# Changes to a 66-residue minibinder against Mini-ribonuclease 3

## The site and the starting design

A tyrosine sat at the heart of the site studied here, on the surface of the target, Mini-ribonuclease 3 from Bacillota. In the starting design, four binder side chains met its ring. Structures and outcomes alike were computed by a structure prediction model; none has been tested at the bench.

Target sequence: MEKSVEQKIQWQFEDYMREIFQMEEADIREYSPLTLAYIGDSIYDLVIKTLVVSRGNRPVNQLHRMTSSLVQASAQSRMMRTLQGLLTEEEHGVYKRGRNAKSVSPAKNQSVTDYRRATGFEALMGYLYLKRDWERMLTLIRTGLDSLEAGDTGEGAGEDGPDGGKAYEERKEDKI

Starting binder sequence: NDEEITVEEALSIFEELLREMGVDLGDNKILYYWQVRRLHRFGIIRNEREARRVLRELIEENFGDQ

Predicted complex (target, then binder):
């Protein structure tokens, strides 16, 4: 678990933050789902903005529109259609706790359903970030973003057949 | 009632509801302000009627079991 001196030469941002601020370890499984979503919201936003600006210097309005399209609740909710089948049992539990966190009722409004699914997604991102499972976090983000682009360009290629455009894309346990 | 509100107006309505309902956020103030801003950003509360309904539910769901 402890890194050698050679491994410290390749410390990541969080390693330096923990050392400089002398952060104590916490059992993140004890964190509330909203606390996880709070930091996950920021981490996901940071990742998206990094991807957007890396594509080139652009007017701020264009950067904002590109970022907003990927961080809004409907986008995150659509990403979760694909991601739910890829989650481990542990990850799915974190997602569900975030989705079901004490907040507004989702039952009668699709925007509220998207909001709750986005909260679940952000709780999962916050969990993976604090757990320092960054490769998994970024892989899930990439997979989710790819699923949005497939829907934009090749919609229906793999999804029109079975469950593509009709109902919620999910099985019974996702009907909320 | 259906005119769009700003995020500042949404926060003002939230604070009004907290006073009416006798709720003290305590150490959770930052977290709940974050949630209100997020609800507005995501288009969940776009006008006063939606804000009052949704934010009352938010308060009740999170502080009704105190």
């Amino acid at each position: 678990m402890e890194k050698s001196v050679e491994q410290k030469i390749q410390w990541q941002f969080e390693d330096y933050m923990r050392e400089i601020f002398q952060m104590e370890e916490a059992d993140i499984r004890e964190y509330s789902p909203l606390t996880l979503a709070y930091i996950g919201d920021s981490i996901y936003d940071l990742v998206i903005k990094t991807l957007v600006v890396s594509r080139g210097n652009r007017p701020v309005n264009q950067l904002h529109r590109m970022t907003s399209s990927l961080v809004q609740a409907s986008a995150q909710s659509r990403m979760m259609r694909t991601l739910q089948g890829l989650l481990t049992e542990e990850e799915h539990g974190v997602y569900k706790r975030g989705r079901n966190a004490k907040s507004v009722s989702p039952a009668k409004n699709q925007s509220v359903t998207d909001y709750r699914r986005a909260t679940g997604f952000e709780a999962l991102m916050g969990y993976l970030y604090l757990k320092r499972d960054w490769e998994r976090m970024l892989t899930l983000i990439r997979t989710g973003l790819d699923s949005l682009e497939a829907g934009d360009t090749g919609e229906g290629a793999g999804e029109d057949g079975p469950d593509g455009g009709k109902a919620y894309e999910e099985r019974k346990e996702d009907k909320i | 009632n259906d005119e769009e509100i700003t995020v500042e107006e949404a926060l003002s309505i939230f604070e009004e509801l907290l006073r009416e309902m006798g709720v003290d956020l305590g150490d959770n103030k930052i977290l709940y302000y974050w949630q209100v801003r997020r609800l507005h950003r995501f288009g969940i509360i776009r006008n006063e009627r939606e804000a009052r309904r949704v934010l009352r539910e938010l308060i009740e769901e999170n502080f009704g079991d105190q």

That tyrosine is target Y115. Around it, binder R38, L39 and F42 (helix 2) and I44 (the following loop) packed, and R38 also hydrogen-bonded to Y115 and T119 and paired with the acid E122. Further along helix 2, binder I30, L31 and W34 lay on target Y38, while W34 and R41 engaged target D41. Helix 3 of the binder supplied V54, L58 and N62 against the target loop K102–V104. Each mutant below was compared with the baseline, the best design up to that point.

## R41M, I44N and E61Q

R41M (helix 2), I44N (loop) and E61Q (helix 3) were introduced into the starting design together, and the predicted affinity was severely compromised. The baseline was kept. R41 had formed a salt bridge with target D41, I44 had packed on Y115, and E61 had only grazed K102 and S103. The mutant complex could not be placed with confidence, so no new contacts can be read. Loss of the charge facing D41 and a polar side chain against Y115 may both have contributed, but the changes were not separated.

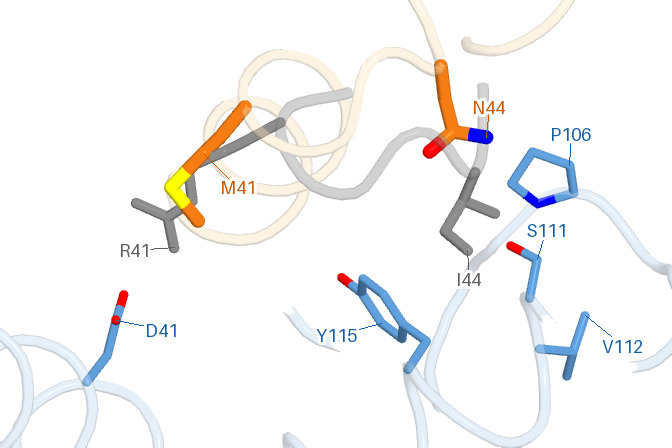
Close-up of R41M and I44N, with the old side chains in gray, the new ones in orange and target residues D41, P106, S111, V112 and Y115 in blue. In every panel, a dashed line is a polar contact in that particular model; only those that persist from model to model count as bonds in the text.

## W34Y

Binding to the target was examined for the W34Y mutant, in the middle of helix 2, and the predicted result was a large loss relative to the baseline, which stood. W34 had packed on target A37, Y38 and D41 and hydrogen-bonded to D41. The mutant's pose was too uncertain to show what Y34 did. Tyrosine is aromatic but smaller, so lost bulk may have mattered; the contacts do not explain so large a drop.

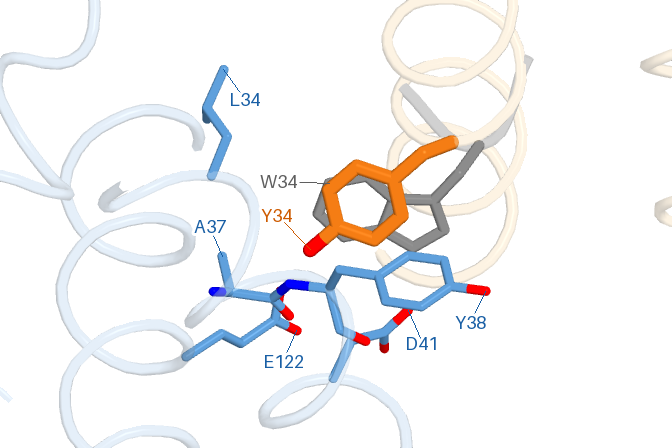
Close-up of W34Y with target residues L34, A37, Y38, D41 and E122.

## L58T

The consequence of L58T, in helix 3, for complex formation with the target was a predicted loss, plain rather than large. The baseline was unchanged. L58 had packed on target S103; the contacts of T58 could not be assigned reliably. Threonine is smaller and more polar, which probably left less hydrophobic surface for the target loop.

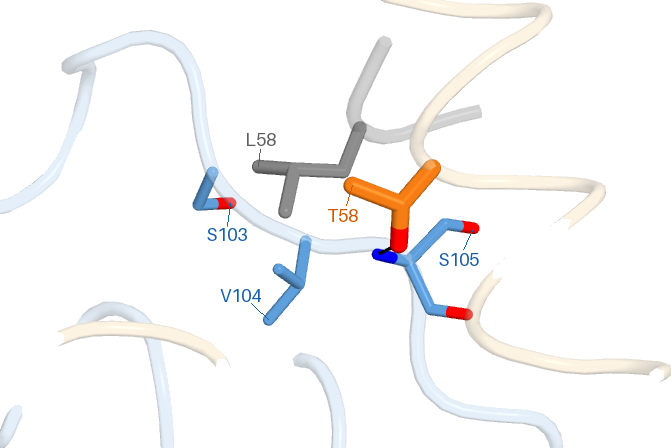
Close-up of L58T with target residues S103, V104 and S105.

## D65N

The likely effect of D65N, near the binder's C-terminus, was that binding got neither stronger nor weaker. The change was not carried forward. Neither D65 nor N65 kept a steady contact with the target, which probably explains why removing the charge made little difference.

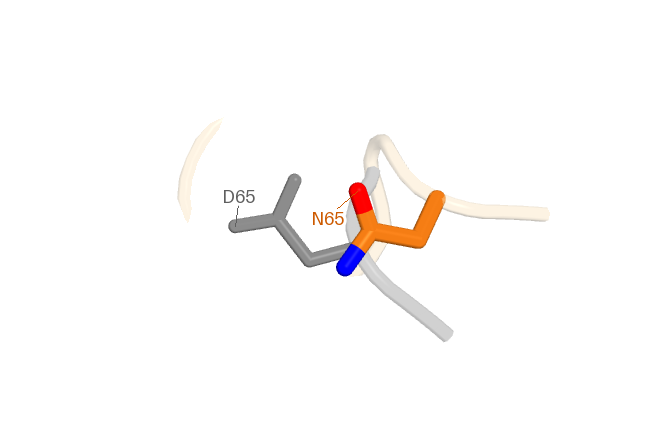
Close-up of D65N, with the old binder laid onto the new pose and no target residue close enough to be drawn.

## E61D

E61D, in helix 3, was likely neutral for binding the target relative to the baseline, and was not carried forward. E61 had made only slight contact with target K102 and S103, whereas the shorter D61 hydrogen-bonded to S105. The negative charge was retained, and the new bond brought no predicted advantage.

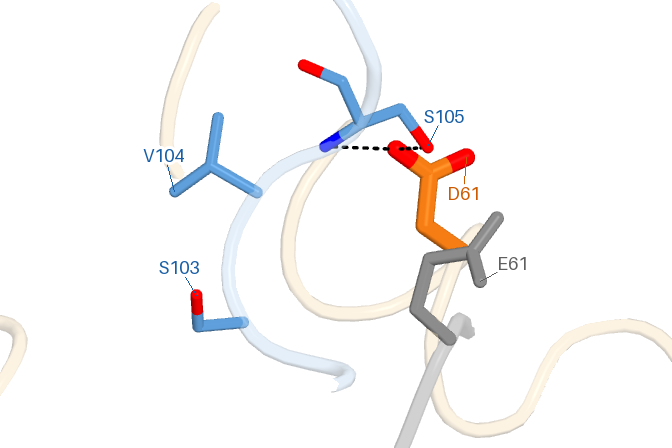
Close-up of E61D with target residues S103, V104 and S105.

## Q35E and I44Y

Introduced into the binder together, Q35E (helix 2) and I44Y (loop) gave a predicted affinity that was improved, and this mutant became the baseline. I44 had packed on target Y115 alone. Y44 packed on A73, Q110 and Y115, and its side chain hydrogen-bonded to the backbone of S111 and Y115. Q35 had touched its neighbors lightly; E35 packed on V104 and Y115 and hydrogen-bonded to Y115. The pose shifted: R41 gained a salt bridge with target E122 and packing on V71 and D41, while I30 and L31 left Y38 and W34 left A37. Tyrosine's ability to both stack and hydrogen-bond may have helped, though the credit is shared.

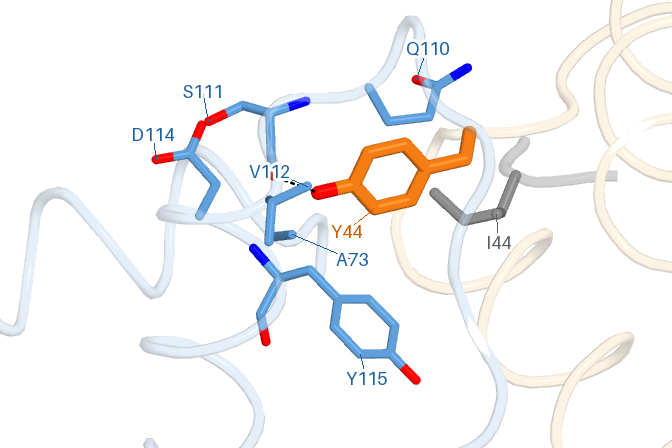
Close-up of I44Y with target residues A73, Q110, S111, V112, D114 and Y115.

## R38Y and R46K

Binding was examined for the mutant carrying R38Y (helix 2) and R46K (loop), and the predicted result was a large loss relative to the baseline, which was retained. R38 had hydrogen-bonded to target Y115 and T119; R46 had no steady contact. No trustworthy pose emerged for the mutant. Since R46K preserved the positive charge, the loss of arginine at 38 is the likelier cause, but the pair was not split.

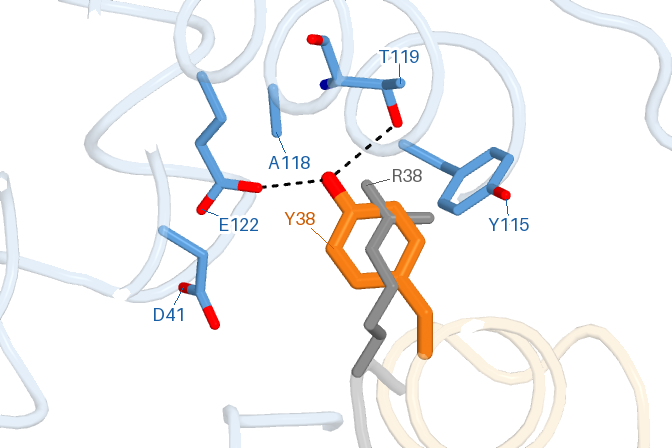
Close-up of R38Y with target residues D41, Y115, A118, T119 and E122.

## Y32I and R46G

For complex formation with the target, the predicted consequence of Y32I (helix 2) with R46G (loop) was no real difference, and the baseline stayed in place. Y32 had packed on target V104, and I32 only brushed it. Position 46 had no steady contact before or after. Elsewhere, W34 regained A37 and a hydrogen bond to D41, and R38 paired with E122. These gains may have offset the weaker contact at V104.

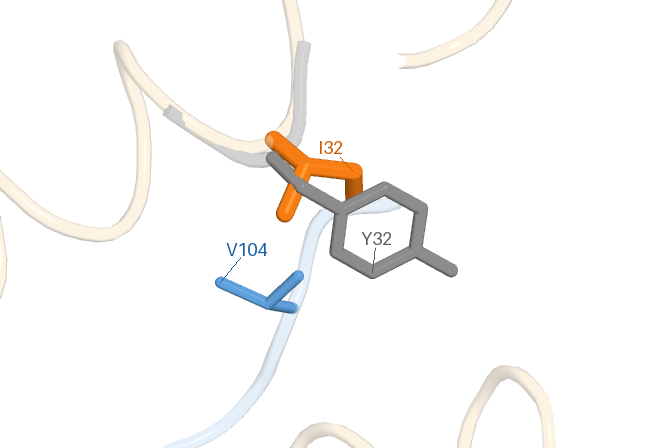
Close-up of Y32I with target residue V104.

## W34I and Y44H

The likely effect of W34I (helix 2) and Y44H (loop) together was that binding got much weaker. The baseline was not replaced. W34 had packed on target Y38, and Y44 had held A73, Q110 and Y115 along with the backbone of S111 and Y115. The mutant's contacts could not be determined. Isoleucine lacks tryptophan's aromatic surface and histidine is smaller than tyrosine, so either change could have hurt.

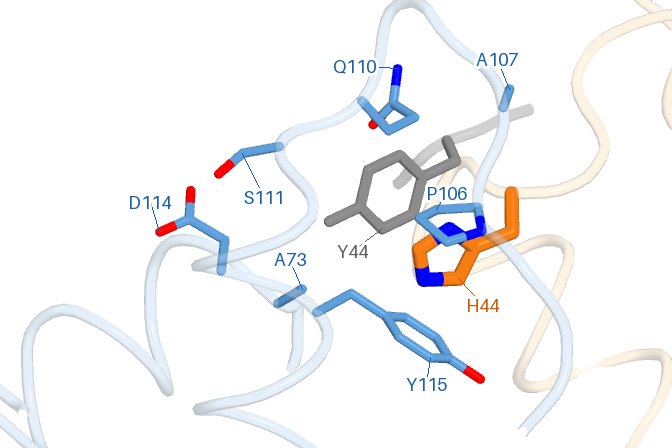
Close-up of Y44H with target residues A73, P106, A107, Q110, S111, D114 and Y115.

## F42W

F42W, near the end of helix 2, was likely highly beneficial for binding the target relative to the baseline, which it replaced. F42 had packed on target A73, Y115, A118 and E122, with a backbone-to-backbone hydrogen bond to A73. W42 kept that packing, added Q72, and hydrogen-bonded through its side chain to the backbone of V71. As the pose shifted, I30 and L31 returned to Y38 and L31 reached L34, while R41 lost its packing on D41 and V71 and E35 its packing on V104. As the only change, F42W can be credited; tryptophan's larger, hydrogen-bonding ring is a plausible reason.

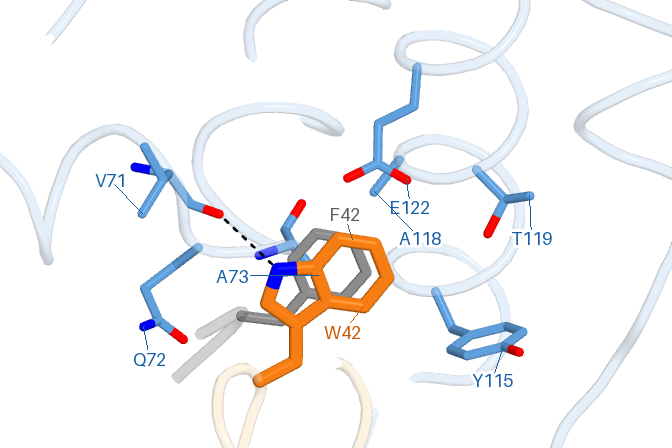
Close-up of F42W with target residues V71, Q72, A73, Y115, A118, T119 and E122.

## I30P, Y44I and R53I

Introduced together, I30P (helix 2), Y44I (loop) and R53I (helix 3) gave a predicted affinity that was severely compromised, so the baseline held. I30 had packed on target Y38, Y44 had packed on V104, Q110, S111 and Y115 and bonded to the backbone of S111 and Y115, and R53 had hydrogen-bonded to the backbone of S105. The resulting pose was not dependable. Proline fits poorly within a helix, and the other two changes removed polar groups; their shares remain unknown.

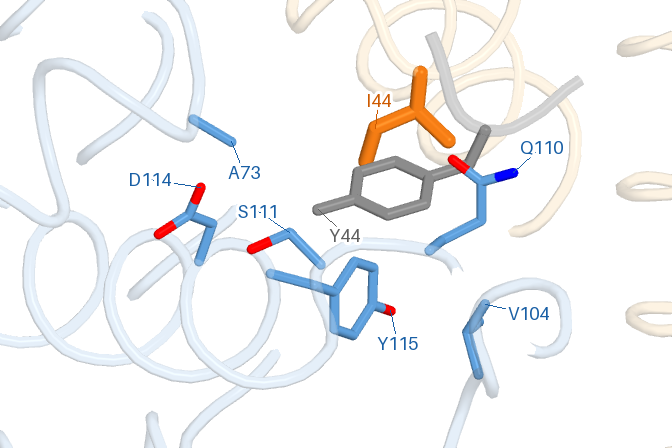
Close-up of Y44I with target residues A73, V104, Q110, S111, D114 and Y115.

## I30F, L58Y and E61I

Binding was examined for the mutant combining I30F (helix 2) with L58Y and E61I (helix 3), and the predicted result was a gain over the baseline, which it replaced. F30 packed on target Y38, as I30 had. L58 had barely met K102, whereas Y58 packed on V104; E61 had no steady contact, whereas I61 packed on K102 and V104. Nearby E57 gained packing on V104 and S105 and a hydrogen bond to the S105 backbone, while E50 lost one to Q110. Added hydrophobic surface around V104 may underlie the gain, which belongs to the three changes jointly.

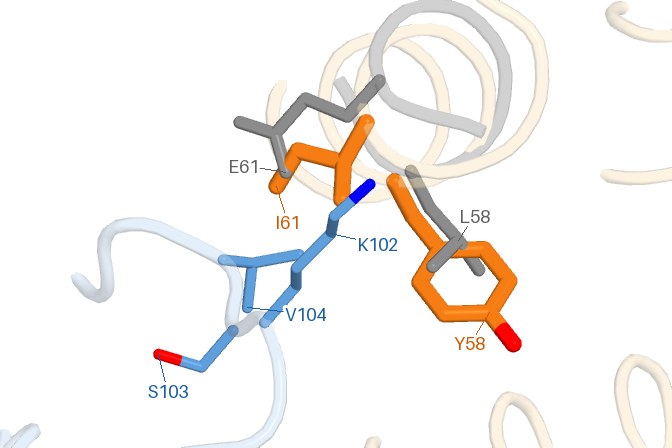
Close-up of E61I and L58Y with target residues K102, S103 and V104.

## R46L

The consequence of R46L, in the loop, for complex formation with the target was a predicted loss of plain size, and the baseline remained. R46 had lightly touched target A107, N109 and Q110; L46 had no steady contact. Leucine cannot offer arginine's polar interactions, which may have mattered beside N109 and Q110.

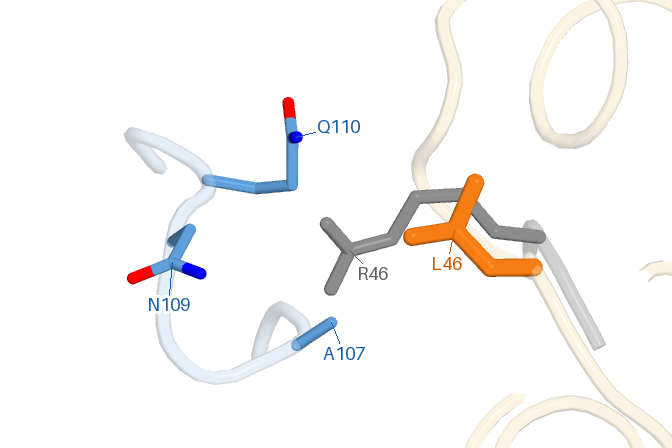
Close-up of R46L with target residues A107, N109 and Q110.

## L31M, R38E and E57R

The likely effect of L31M and R38E (helix 2) with E57R (helix 3) was that binding got much weaker. The baseline was left as it was. L31 had packed on target Y38, R38 had bonded to Y115 and T119 and paired with E122, and E57 had engaged V104 and S105. The mutant's pose could not be trusted. R38E set a negative charge near the acid E122, a likely source of repulsion, although the other changes may also have contributed.

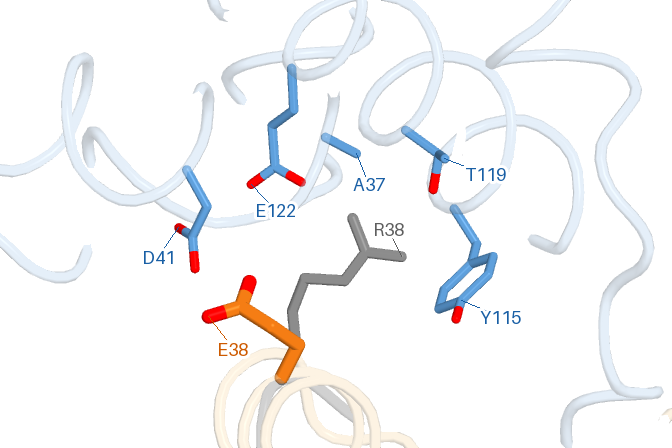
Close-up of R38E, with the mutant laid onto the earlier design's pose, and target residues A37, D41, Y115, T119 and E122.

## Y44A, R46E and Y58F

Y44A and R46E (loop) with Y58F (helix 3) were together likely strongly detrimental to binding the target relative to the baseline, which was kept. A44 still packed on target P106 and Y115, and its backbone hydrogen-bonded to A107 and Y115, but the side-chain bonds to the S111 and Y115 backbone and the packing on Q110 were gone. E46 packed on A107 and hydrogen-bonded to Q110, and F58 stayed on V104. Elsewhere, L39 reached V104, W42's backbone bonded to Y115 and R53 bonded to the P106 backbone, but E35 and R38 lost their hydrogen bonds to Y115. The loss of tyrosine's ring and hydroxyl at 44 may have outweighed these gains, though the trio was not separated.

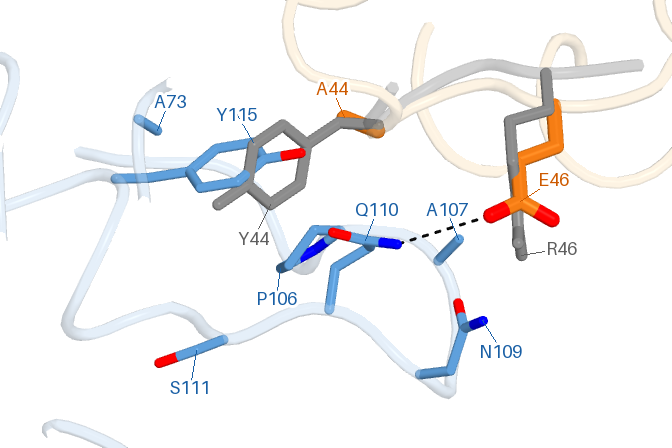
Close-up of Y44A and R46E with target residues A73, P106, A107, N109, Q110, S111 and Y115.

## The overall best design

The best design was the mutant that introduced I30F, L58Y and E61I, on top of Q35E, I44Y and F42W. It was predicted to bind far better than the starting design, with a confidently modelled interface.

Final binder sequence: NDEEITVEEALSIFEELLREMGVDLGDNKFLYYWEVRRLHRWGYIRNEREARRVLREYIEINFGDQ

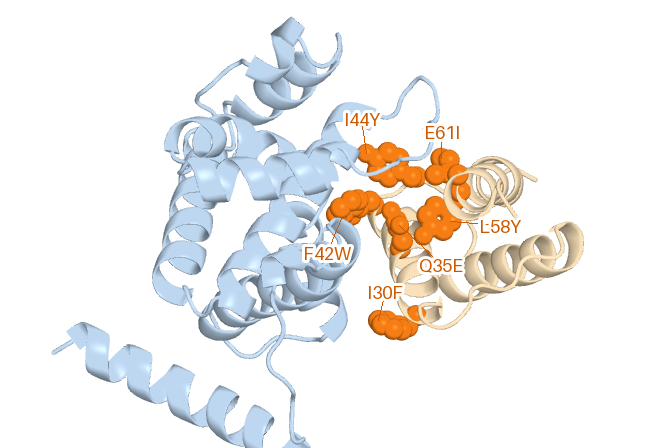
The whole final complex, with the target in pale blue, the binder in pale orange and the side chains that differ from the start as orange spheres.

## What this target wants from a binder

The predictions favor a binder helix that surrounds target Y115 and reaches Y38 and D41. Position 42 has the clearest lesson: a large aromatic side chain, with tryptophan far ahead of phenylalanine. Position 34 favored tryptophan, since tyrosine alone was much worse and isoleucine failed in a pair. At 38, arginine suited Y115, T119 and the acid E122; tyrosine and glutamate both appeared in much weaker mutants, though never alone. R41, facing D41, is best kept basic, on similarly shared evidence.

At 44, tyrosine belonged to an improved pair, while histidine, isoleucine and alanine each appeared in losing combinations. Position 30 accepted phenylalanine against Y38, and proline there is best avoided. Along helix 3, the predictions favored hydrophobic or aromatic side chains facing V104: tyrosine at 58 and isoleucine at 61 came in together, and threonine at 58 was worse by itself. Position 46 is better not made leucine, although its contacts were light, and position 65 appeared free to vary, at least to asparagine.